Researcher: The surface in question mixes exposed hydrophobic side chains with acidic ones, across helices, strands and loops of a calcium-binding protein from Bacteroidota. An antibody Fv is modelled over it.

The target: MNTKDIEQRIENIIEDKSLNVNSANLKRYLDFIKANIELPHRVTGIESDFTYTEYGNKTPDGDKVFEIVGYEENIEDFSNIFAKVKCTDSNKEIFALQLFEFKSLEASSKEGQILADYSYWIEEYL

The starting Fv: VH: EVQLQQSGPELVKPGASVKISCKTSGYKIVLYDLYWVKQSLGKSLEWIGGNLFVRRKTTYKQFFKGKATLTVDKSSSTAYMELRSLTSEDSAVYYCARAGFSLEYGIGFWGQGTSVTVSS VL: DIVMTQSQKFMSTSVGDRVSVTCKSSQNIGSNLAWYQQKPGQSPKALIYSASNRASGVPDHFTGSGSGTDFTLTISNVQSADLAEYFCQQSLRLPFTFGGGTKLEIK

Predicted starting complex, target first:
Amino acid sequence: MNTKDIEQRIENIIEDKSLNVNSANLKRYLDFIKANIELPHRVTGIESDFTYTEYGNKTPDGDKVFEIVGYEENIEDFSNIFAKVKCTDSNKEIFALQLFEFKSLEASSKEGQILADYSYWIEEYL
Amino acid sequence: EVQLQQSGPELVKPGASVKISCKTSGYKIVLYDLYWVKQSLGKSLEWIGGNLFVRRKTTYKQFFKGKATLTVDKSSSTAYMELRSLTSEDSAVYYCARAGFSLEYGIGFWGQGTSVTVSS
Amino acid sequence: DIVMTQSQKFMSTSVGDRVSVTCKSSQNIGSNLAWYQQKPGQSPKALIYSASNRASGVPDHFTGSGSGTDFTLTISNVQSADLAEYFCQQSLRLPFTFGGGTKLEIK
């Protein structure tokens, strides 16, 4: 993984060499996501489950598929971007989940790169 | 692996204060809300409050305002709860607890608990 | 505050049985309900989130069901290791509130 290329792409999106995670920079990244990723967009977790129990395994069913159908627009209310997602095709429930925890099912696509770069930015700079 | 390691048992006198630590590892502390929960002997669990890192605020159940103070040292990945003006009603096991996967998922991870005994 | 009620404080069962632990909320909470298991001398551990989703590593003999105000944790083919207290918790809004707990005893 070439982190210099990743960070350069993030810098170009947020227009800030410091790569600080703040409301203005998050808004710029979200605007870029909305302009370049059509909804609904199919995603799965980078890690299928961050919860450990005494039973020892991460998740036996780790790669649940979600569809991004929107975003929480009140950037100032959160430290990072939240996606509005649906888990199943028959389930009407919409969850508000942290966007950095997802990857595109199209991992090698432009959309996949944008989401992967966002996750890198949050995990490294927040 | 996510771990929440709490400080050891406390035996204290009424009127004193204690400060309980919760050292986190296996994740970056600012990425998930961190809560504190009280469990008195023979009673249920009671949410005290939390450092809502995702919402950038600290909040308390009304009963615990003035009793508990929640702080965090991000550089050491350690959260703290200070309990003041202790009485026998404060004797309990106290847990730090990390939020689960989403805003709506409740508690995903629990510390091992810290026993506080207030004796006259 | 949303009041969570577990009407059965104690339940006694045998290995291999099927048992159901119930939980009621004072308000409609949709699917915003979690279940925790607390074995003697241990901290609680997550079992179920969003009413019916098993937490990572939880055996499939634990099943969560219900929505709105009435919720059930079902333990099929009970094992001796299932000796614990079980708590429900609403996750709709702060302050989070818990049921009073149900202690499962194995004969």

Modeller: Every structure here is computed, and every effect on binding is a judgement from a prediction of the interface, not a measurement. H: and L: mark the binder's heavy and light chains, and target residues have no prefix. Numbering is sequential along each chain.

Researcher: What does phenylalanine in place of H:Leu31, in CDR-H1, do?

Modeller: Predicted binding is improved. Leucine lies against Phe100 and Leu126, with a backbone hydrogen bond to Gln98. Phenylalanine keeps all this and also reaches Glu123, probably filling the site better. The pose shifts: H:Phe109 leaves Phe50 and Thr51, while H:Leu103 and H:Glu104 gain hydrogen bonds to the Ala96 backbone. This variant becomes the current lead.

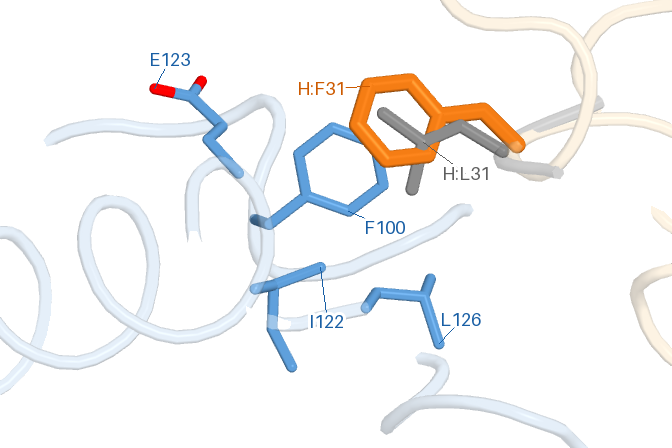
Phenylalanine (orange) in place of H:Leu31 (gray), with target residues Phe100, Ile122, Glu123 and Leu126 in blue. Throughout, dashed lines are the polar contacts of just the one model drawn; a bond that most other predictions lack is treated as absent in the text.

Researcher: And leucine in place of H:Gly100, in CDR-H3?

Modeller: The calculation strongly disfavors it. Glycine has no stable contact with the target, yet with leucine the Fv cannot be placed reliably. The loop may need glycine's small size or flexibility.

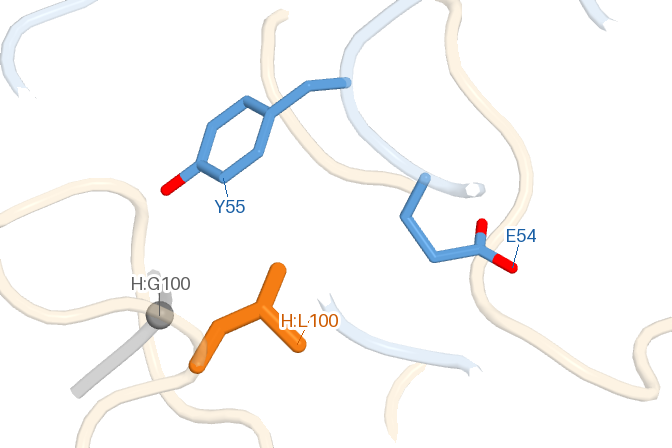
Leucine in place of H:Gly100, with target Glu54 and Tyr55.

Researcher: What about isoleucine in place of H:Lys28, in CDR-H1?

Modeller: Predicted affinity decreases sharply. In the current lead, lysine hydrogen-bonds to the backbone of Glu123 and Leu126, at the target's C-terminal end. Isoleucine's side chain offers neither a donor nor a charge, which may explain why no dependable binding arrangement emerges.

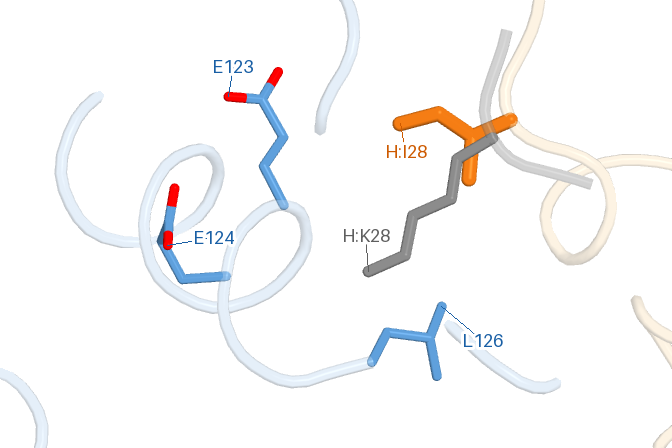
Isoleucine in place of H:Lys28, with target Glu123, Glu124 and Leu126.

Researcher: How does phenylalanine in place of H:Leu103, in CDR-H3, fare?

Modeller: The predicted effect is negative. Leucine nestles against Phe78, Phe82 and Ala96, bonding backbone to backbone with Ala96. The ring keeps both aromatic neighbours but loses Ala96 as the pose moves. H:Glu104 also loses Ala96, and H:Ser102 leaves Leu97. The extra bulk seems to push the loop off this target strand.

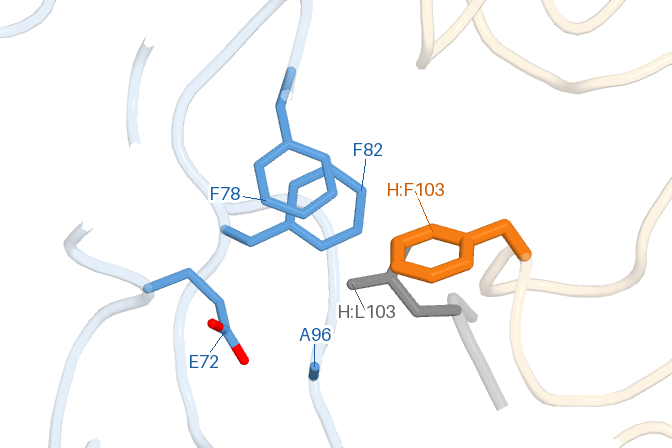
Phenylalanine in place of H:Leu103, with target Glu72, Phe78, Phe82 and Ala96.

Researcher: Suppose we pair glutamate in place of H:Val54, in CDR-H2, with lysine in place of H:Ser102, in CDR-H3?

Modeller: Predicted binding is greatly reduced, and the pose becomes uncertain. Valine touches Phe78 and Phe82 and shares a backbone hydrogen bond with Ser79, while serine rests on Leu97. Charges beside these hydrophobic residues are plausibly costly, but neither replacement can be blamed alone.

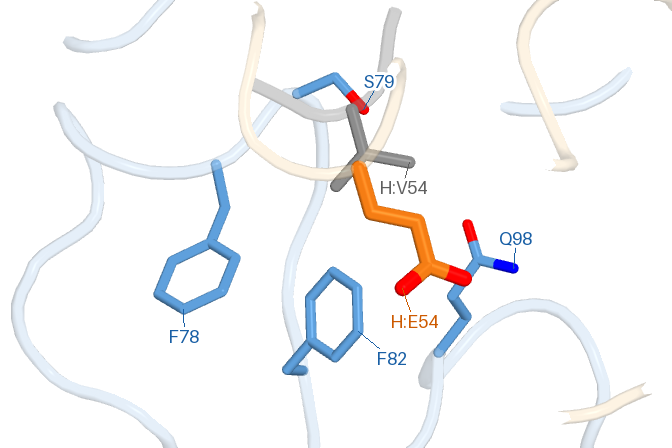
Glutamate in place of H:Val54, with target Phe78, Ser79, Phe82 and Gln98.

Researcher: What happens with valine in place of H:Phe31?

Modeller: The predicted effect is strongly negative. Valine retains Gln98, Phe100 and Leu126 but misses Glu123. The Fv shifts, and H:Glu104 loses its bond to Ala96. With phenylalanine ahead of both leucine and valine, the site appears to reward reach and hydrophobic surface.

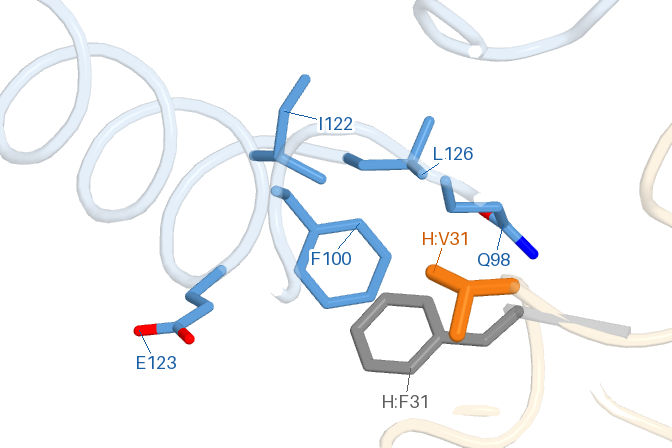
Valine in place of H:Phe31, with target Gln98, Phe100, Glu123 and Leu126.

Researcher: And tyrosine in place of H:Leu103?

Modeller: Predicted affinity decreases. Leucine's packing and backbone bond disappear, and tyrosine finds no lasting contact. Its neighbours again let go of Leu97 and Ala96, suggesting that an aromatic ring fits poorly here.

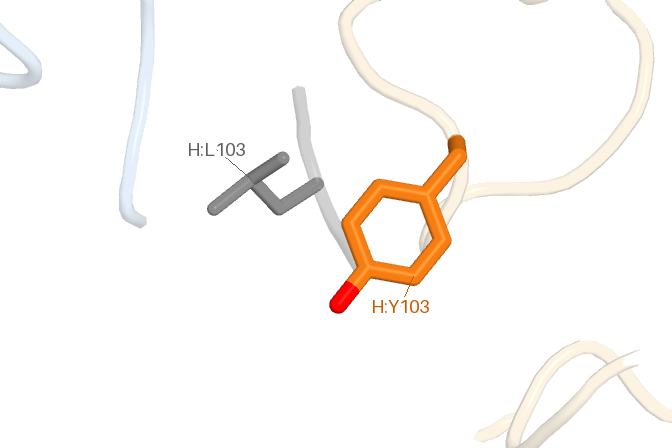
Tyrosine in place of H:Leu103, with the old binder laid onto the new pose and no target residue near enough to draw.

Researcher: What of proline in place of H:Val30, in CDR-H1, together with tryptophan in place of H:Phe101, in CDR-H3?

Modeller: That variant is heavily disfavored by the calculation. Valine rests against Leu126, which proline only grazes. Phenylalanine contacts Asp49 and Phe50, whereas tryptophan meets Ser48 and Asp49 in a shifted pose. Proline's rigidity, tryptophan's bulk or both could be responsible.

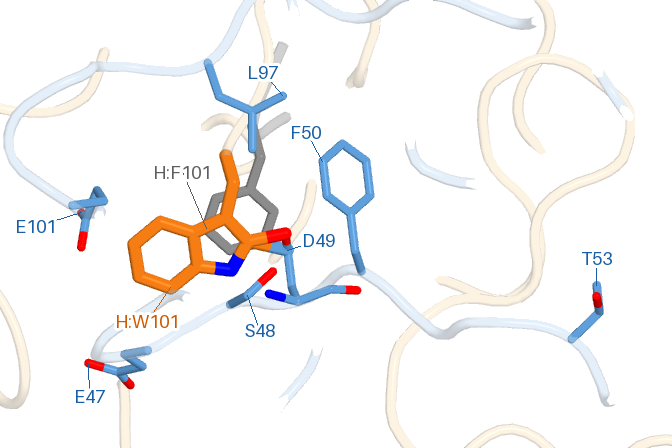
Tryptophan in place of H:Phe101, with target residues including Ser48, Asp49 and Phe50.

Researcher: How about asparagine in place of H:Phe101?

Modeller: Predicted binding is essentially unchanged, so the current lead stays. Packing against Asp49 and Phe50 gives way to a hydrogen bond with Thr51, while H:Lys28 loses Glu123 and H:Ser102 loses Leu97. The new bond may offset those losses, and the ring seems dispensable.

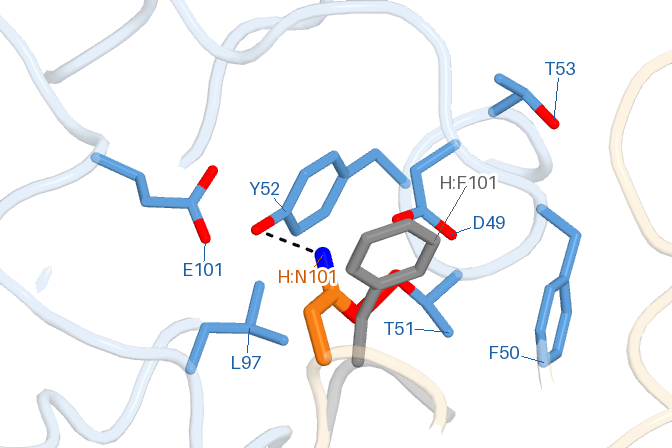
Asparagine in place of H:Phe101, with target residues including Asp49, Phe50 and Thr51.

Researcher: And glutamate in place of H:Phe101?

Modeller: Here predicted binding is reduced. Glutamate keeps Phe50 but loses Asp49. Since neutral asparagine is tolerated, the likely trouble is a negative charge beside an already acidic stretch of the target.

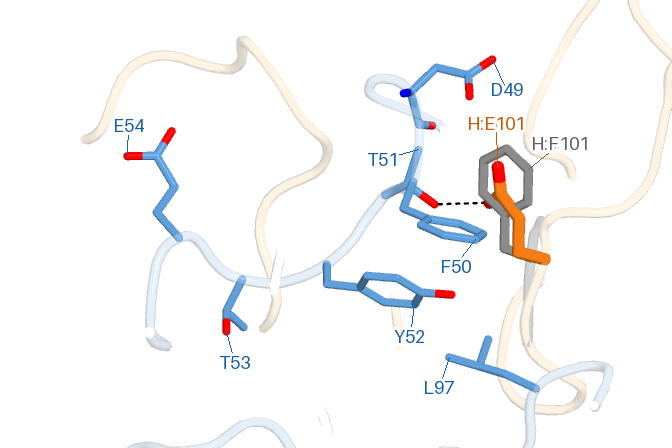
Glutamate in place of H:Phe101, with target residues including Asp49, Phe50 and Glu54.

Researcher: What does glutamate in place of L:Leu94, in CDR-L3, do?

Modeller: Predicted affinity increases, and this becomes the current lead. Neither side chain touches the target consistently. Elsewhere, L:Tyr49 gains packing against Phe95, but the contacts do not explain how the replacement helps.

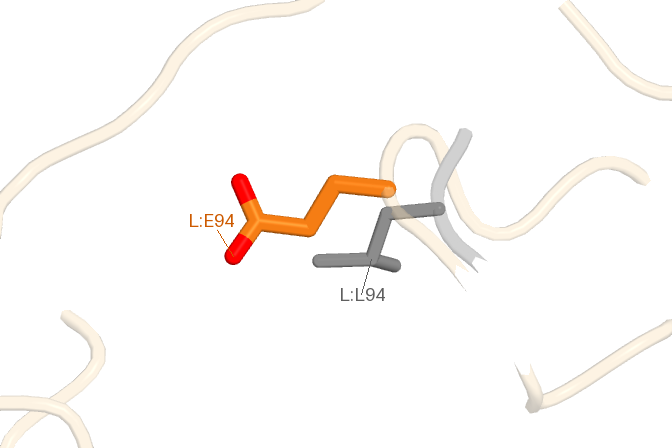
Glutamate in place of L:Leu94, with no target residue near enough to draw.

Researcher: What about asparagine in place of H:Leu103?

Modeller: The calculation disfavors it by a wide margin. Asparagine gives up Phe78, Phe82 and Ala96, the pose changes, and H:Val54 comes away from Phe78. Asparagine is close to leucine in size, so this position seems to need hydrophobic character as well as fit.

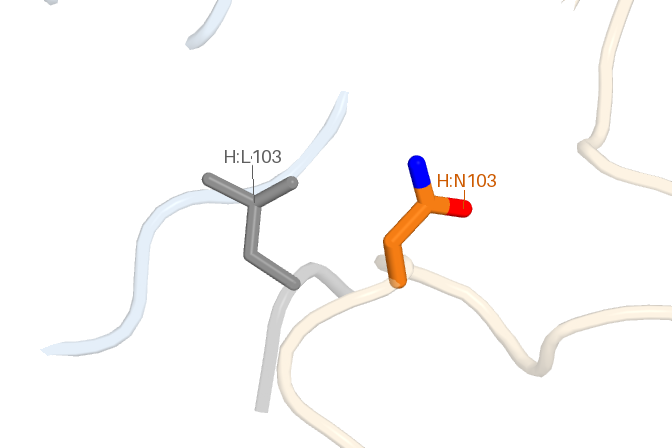
Asparagine in place of H:Leu103, with the old binder overlaid on the new pose and no target residue within drawing range.

Researcher: And leucine in place of H:Tyr32, in CDR-H1?

Modeller: Its predicted effect is negative. Tyrosine hydrogen-bonds to Asp49 and Glu101, whereas leucine, lacking a hydroxyl, merely brushes Thr51 and Gln98. H:Lys28 and H:Phe31 also lose Glu123. New contacts, including a salt bridge from H:Arg98 to Glu54, apparently fail to compensate.

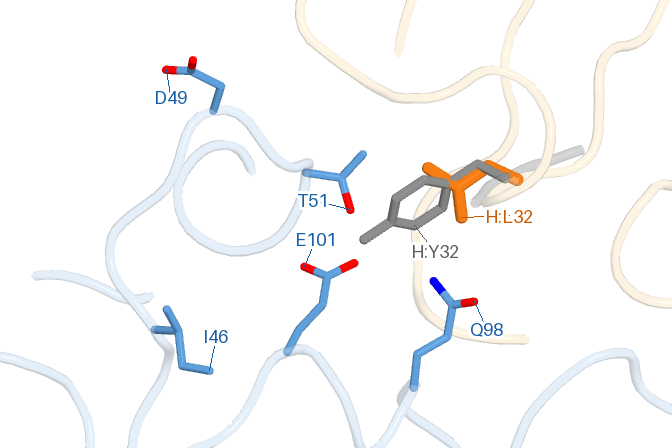
Leucine in place of H:Tyr32, with target Asp49, Thr51, Gln98 and Glu101.

Researcher: What comes of tyrosine in place of H:Phe101 plus serine in place of H:Tyr105, both in CDR-H3?

Modeller: The predicted effect is positive, and both join the current lead. Phenylalanine lies against Asp49, Phe50 and Leu97, while the new tyrosine only skims Ala96, Leu97 and Glu101. Neither H:Tyr105 nor its serine replacement has a persistent contact. H:Tyr32 gains Gln98, and H:Glu104 loses Phe95 and Ala96. These changes give no clear reason for the gain, and the credit cannot be divided.

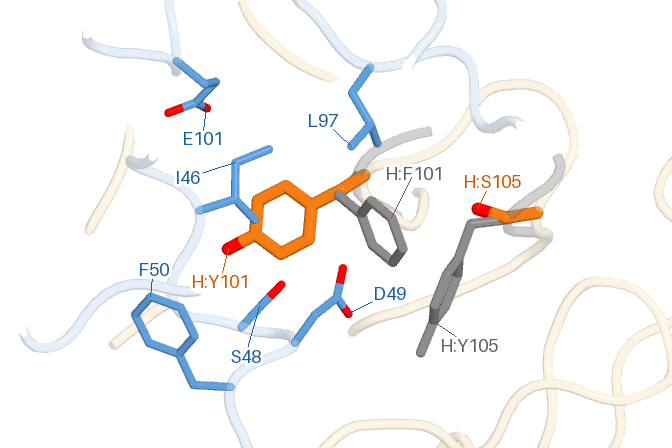
Tyrosine in place of H:Phe101 and serine in place of H:Tyr105, with target residues including Asp49, Phe50, Leu97 and Glu101.

Researcher: And phenylalanine in place of L:Tyr49, in the framework?

Modeller: That leaves predicted binding about unchanged, and it is not carried forward. The ring keeps Phe95 and adds Asp49 and Phe50, while the H:Tyr101 backbone bonds to Asp49. The hydroxyl seems unnecessary, and extra contacts need not mean higher predicted affinity.

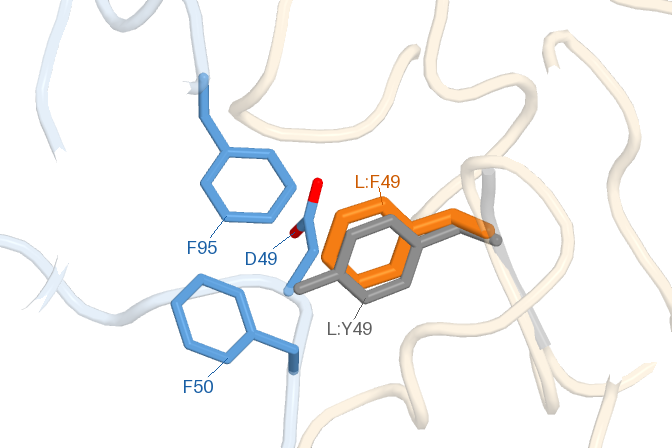
Phenylalanine in place of L:Tyr49, with target Asp49, Phe50 and Phe95.

Researcher: Which design is best overall?

Modeller: The one carrying H:Phe31, H:Tyr101, H:Ser105 and L:Glu94. Its predicted binding is greatly improved over the start, and its interface is modelled with confidence.

Its sequence: VH: EVQLQQSGPELVKPGASVKISCKTSGYKIVFYDLYWVKQSLGKSLEWIGGNLFVRRKTTYKQFFKGKATLTVDKSSSTAYMELRSLTSEDSAVYYCARAGYSLESGIGFWGQGTSVTVSS VL: DIVMTQSQKFMSTSVGDRVSVTCKSSQNIGSNLAWYQQKPGQSPKALIYSASNRASGVPDHFTGSGSGTDFTLTISNVQSADLAEYFCQQSLREPFTFGGGTKLEIK

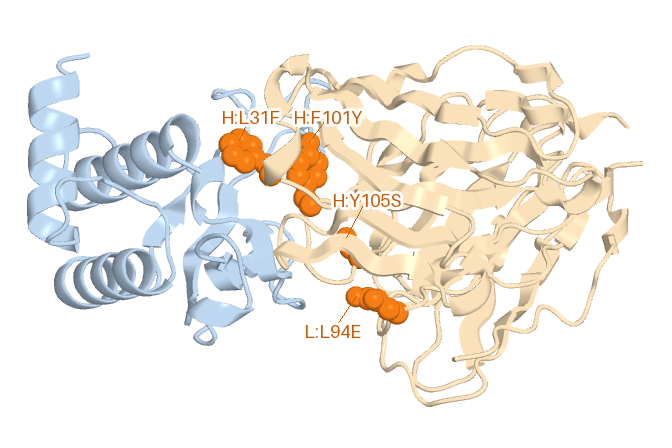
The whole final complex, with the target pale blue, the binder pale orange and side chains that differ from the start as orange spheres.

Researcher: So what does this target want from a binder?

Modeller: The predictions favor two hydrophobic anchors: an aromatic ring, H:Phe31, against Phe100, Glu123 and Leu126, and an aliphatic side chain, H:Leu103, against Phe78 and Phe82, its backbone paired with Ala96. Around them, they favor hydrogen-bond donors, H:Lys28 for the C-terminal backbone and H:Tyr32 for Glu101, along with glycine at H:100. H:Val30, H:Val54, H:Arg55 and H:Arg56 extend the modelled interface, and either tyrosine or phenylalanine at L:49 covers Phe95.

They disfavor smaller side chains at H:31, aromatic rings or asparagine at H:103, and aliphatic replacements for those donors. H:101 accepts several neutral residues, but glutamate is disfavored there. Judged only as pairs, H:Glu54 with H:Lys102 and H:Pro30 with H:Trp101 are also predicted to be worth avoiding.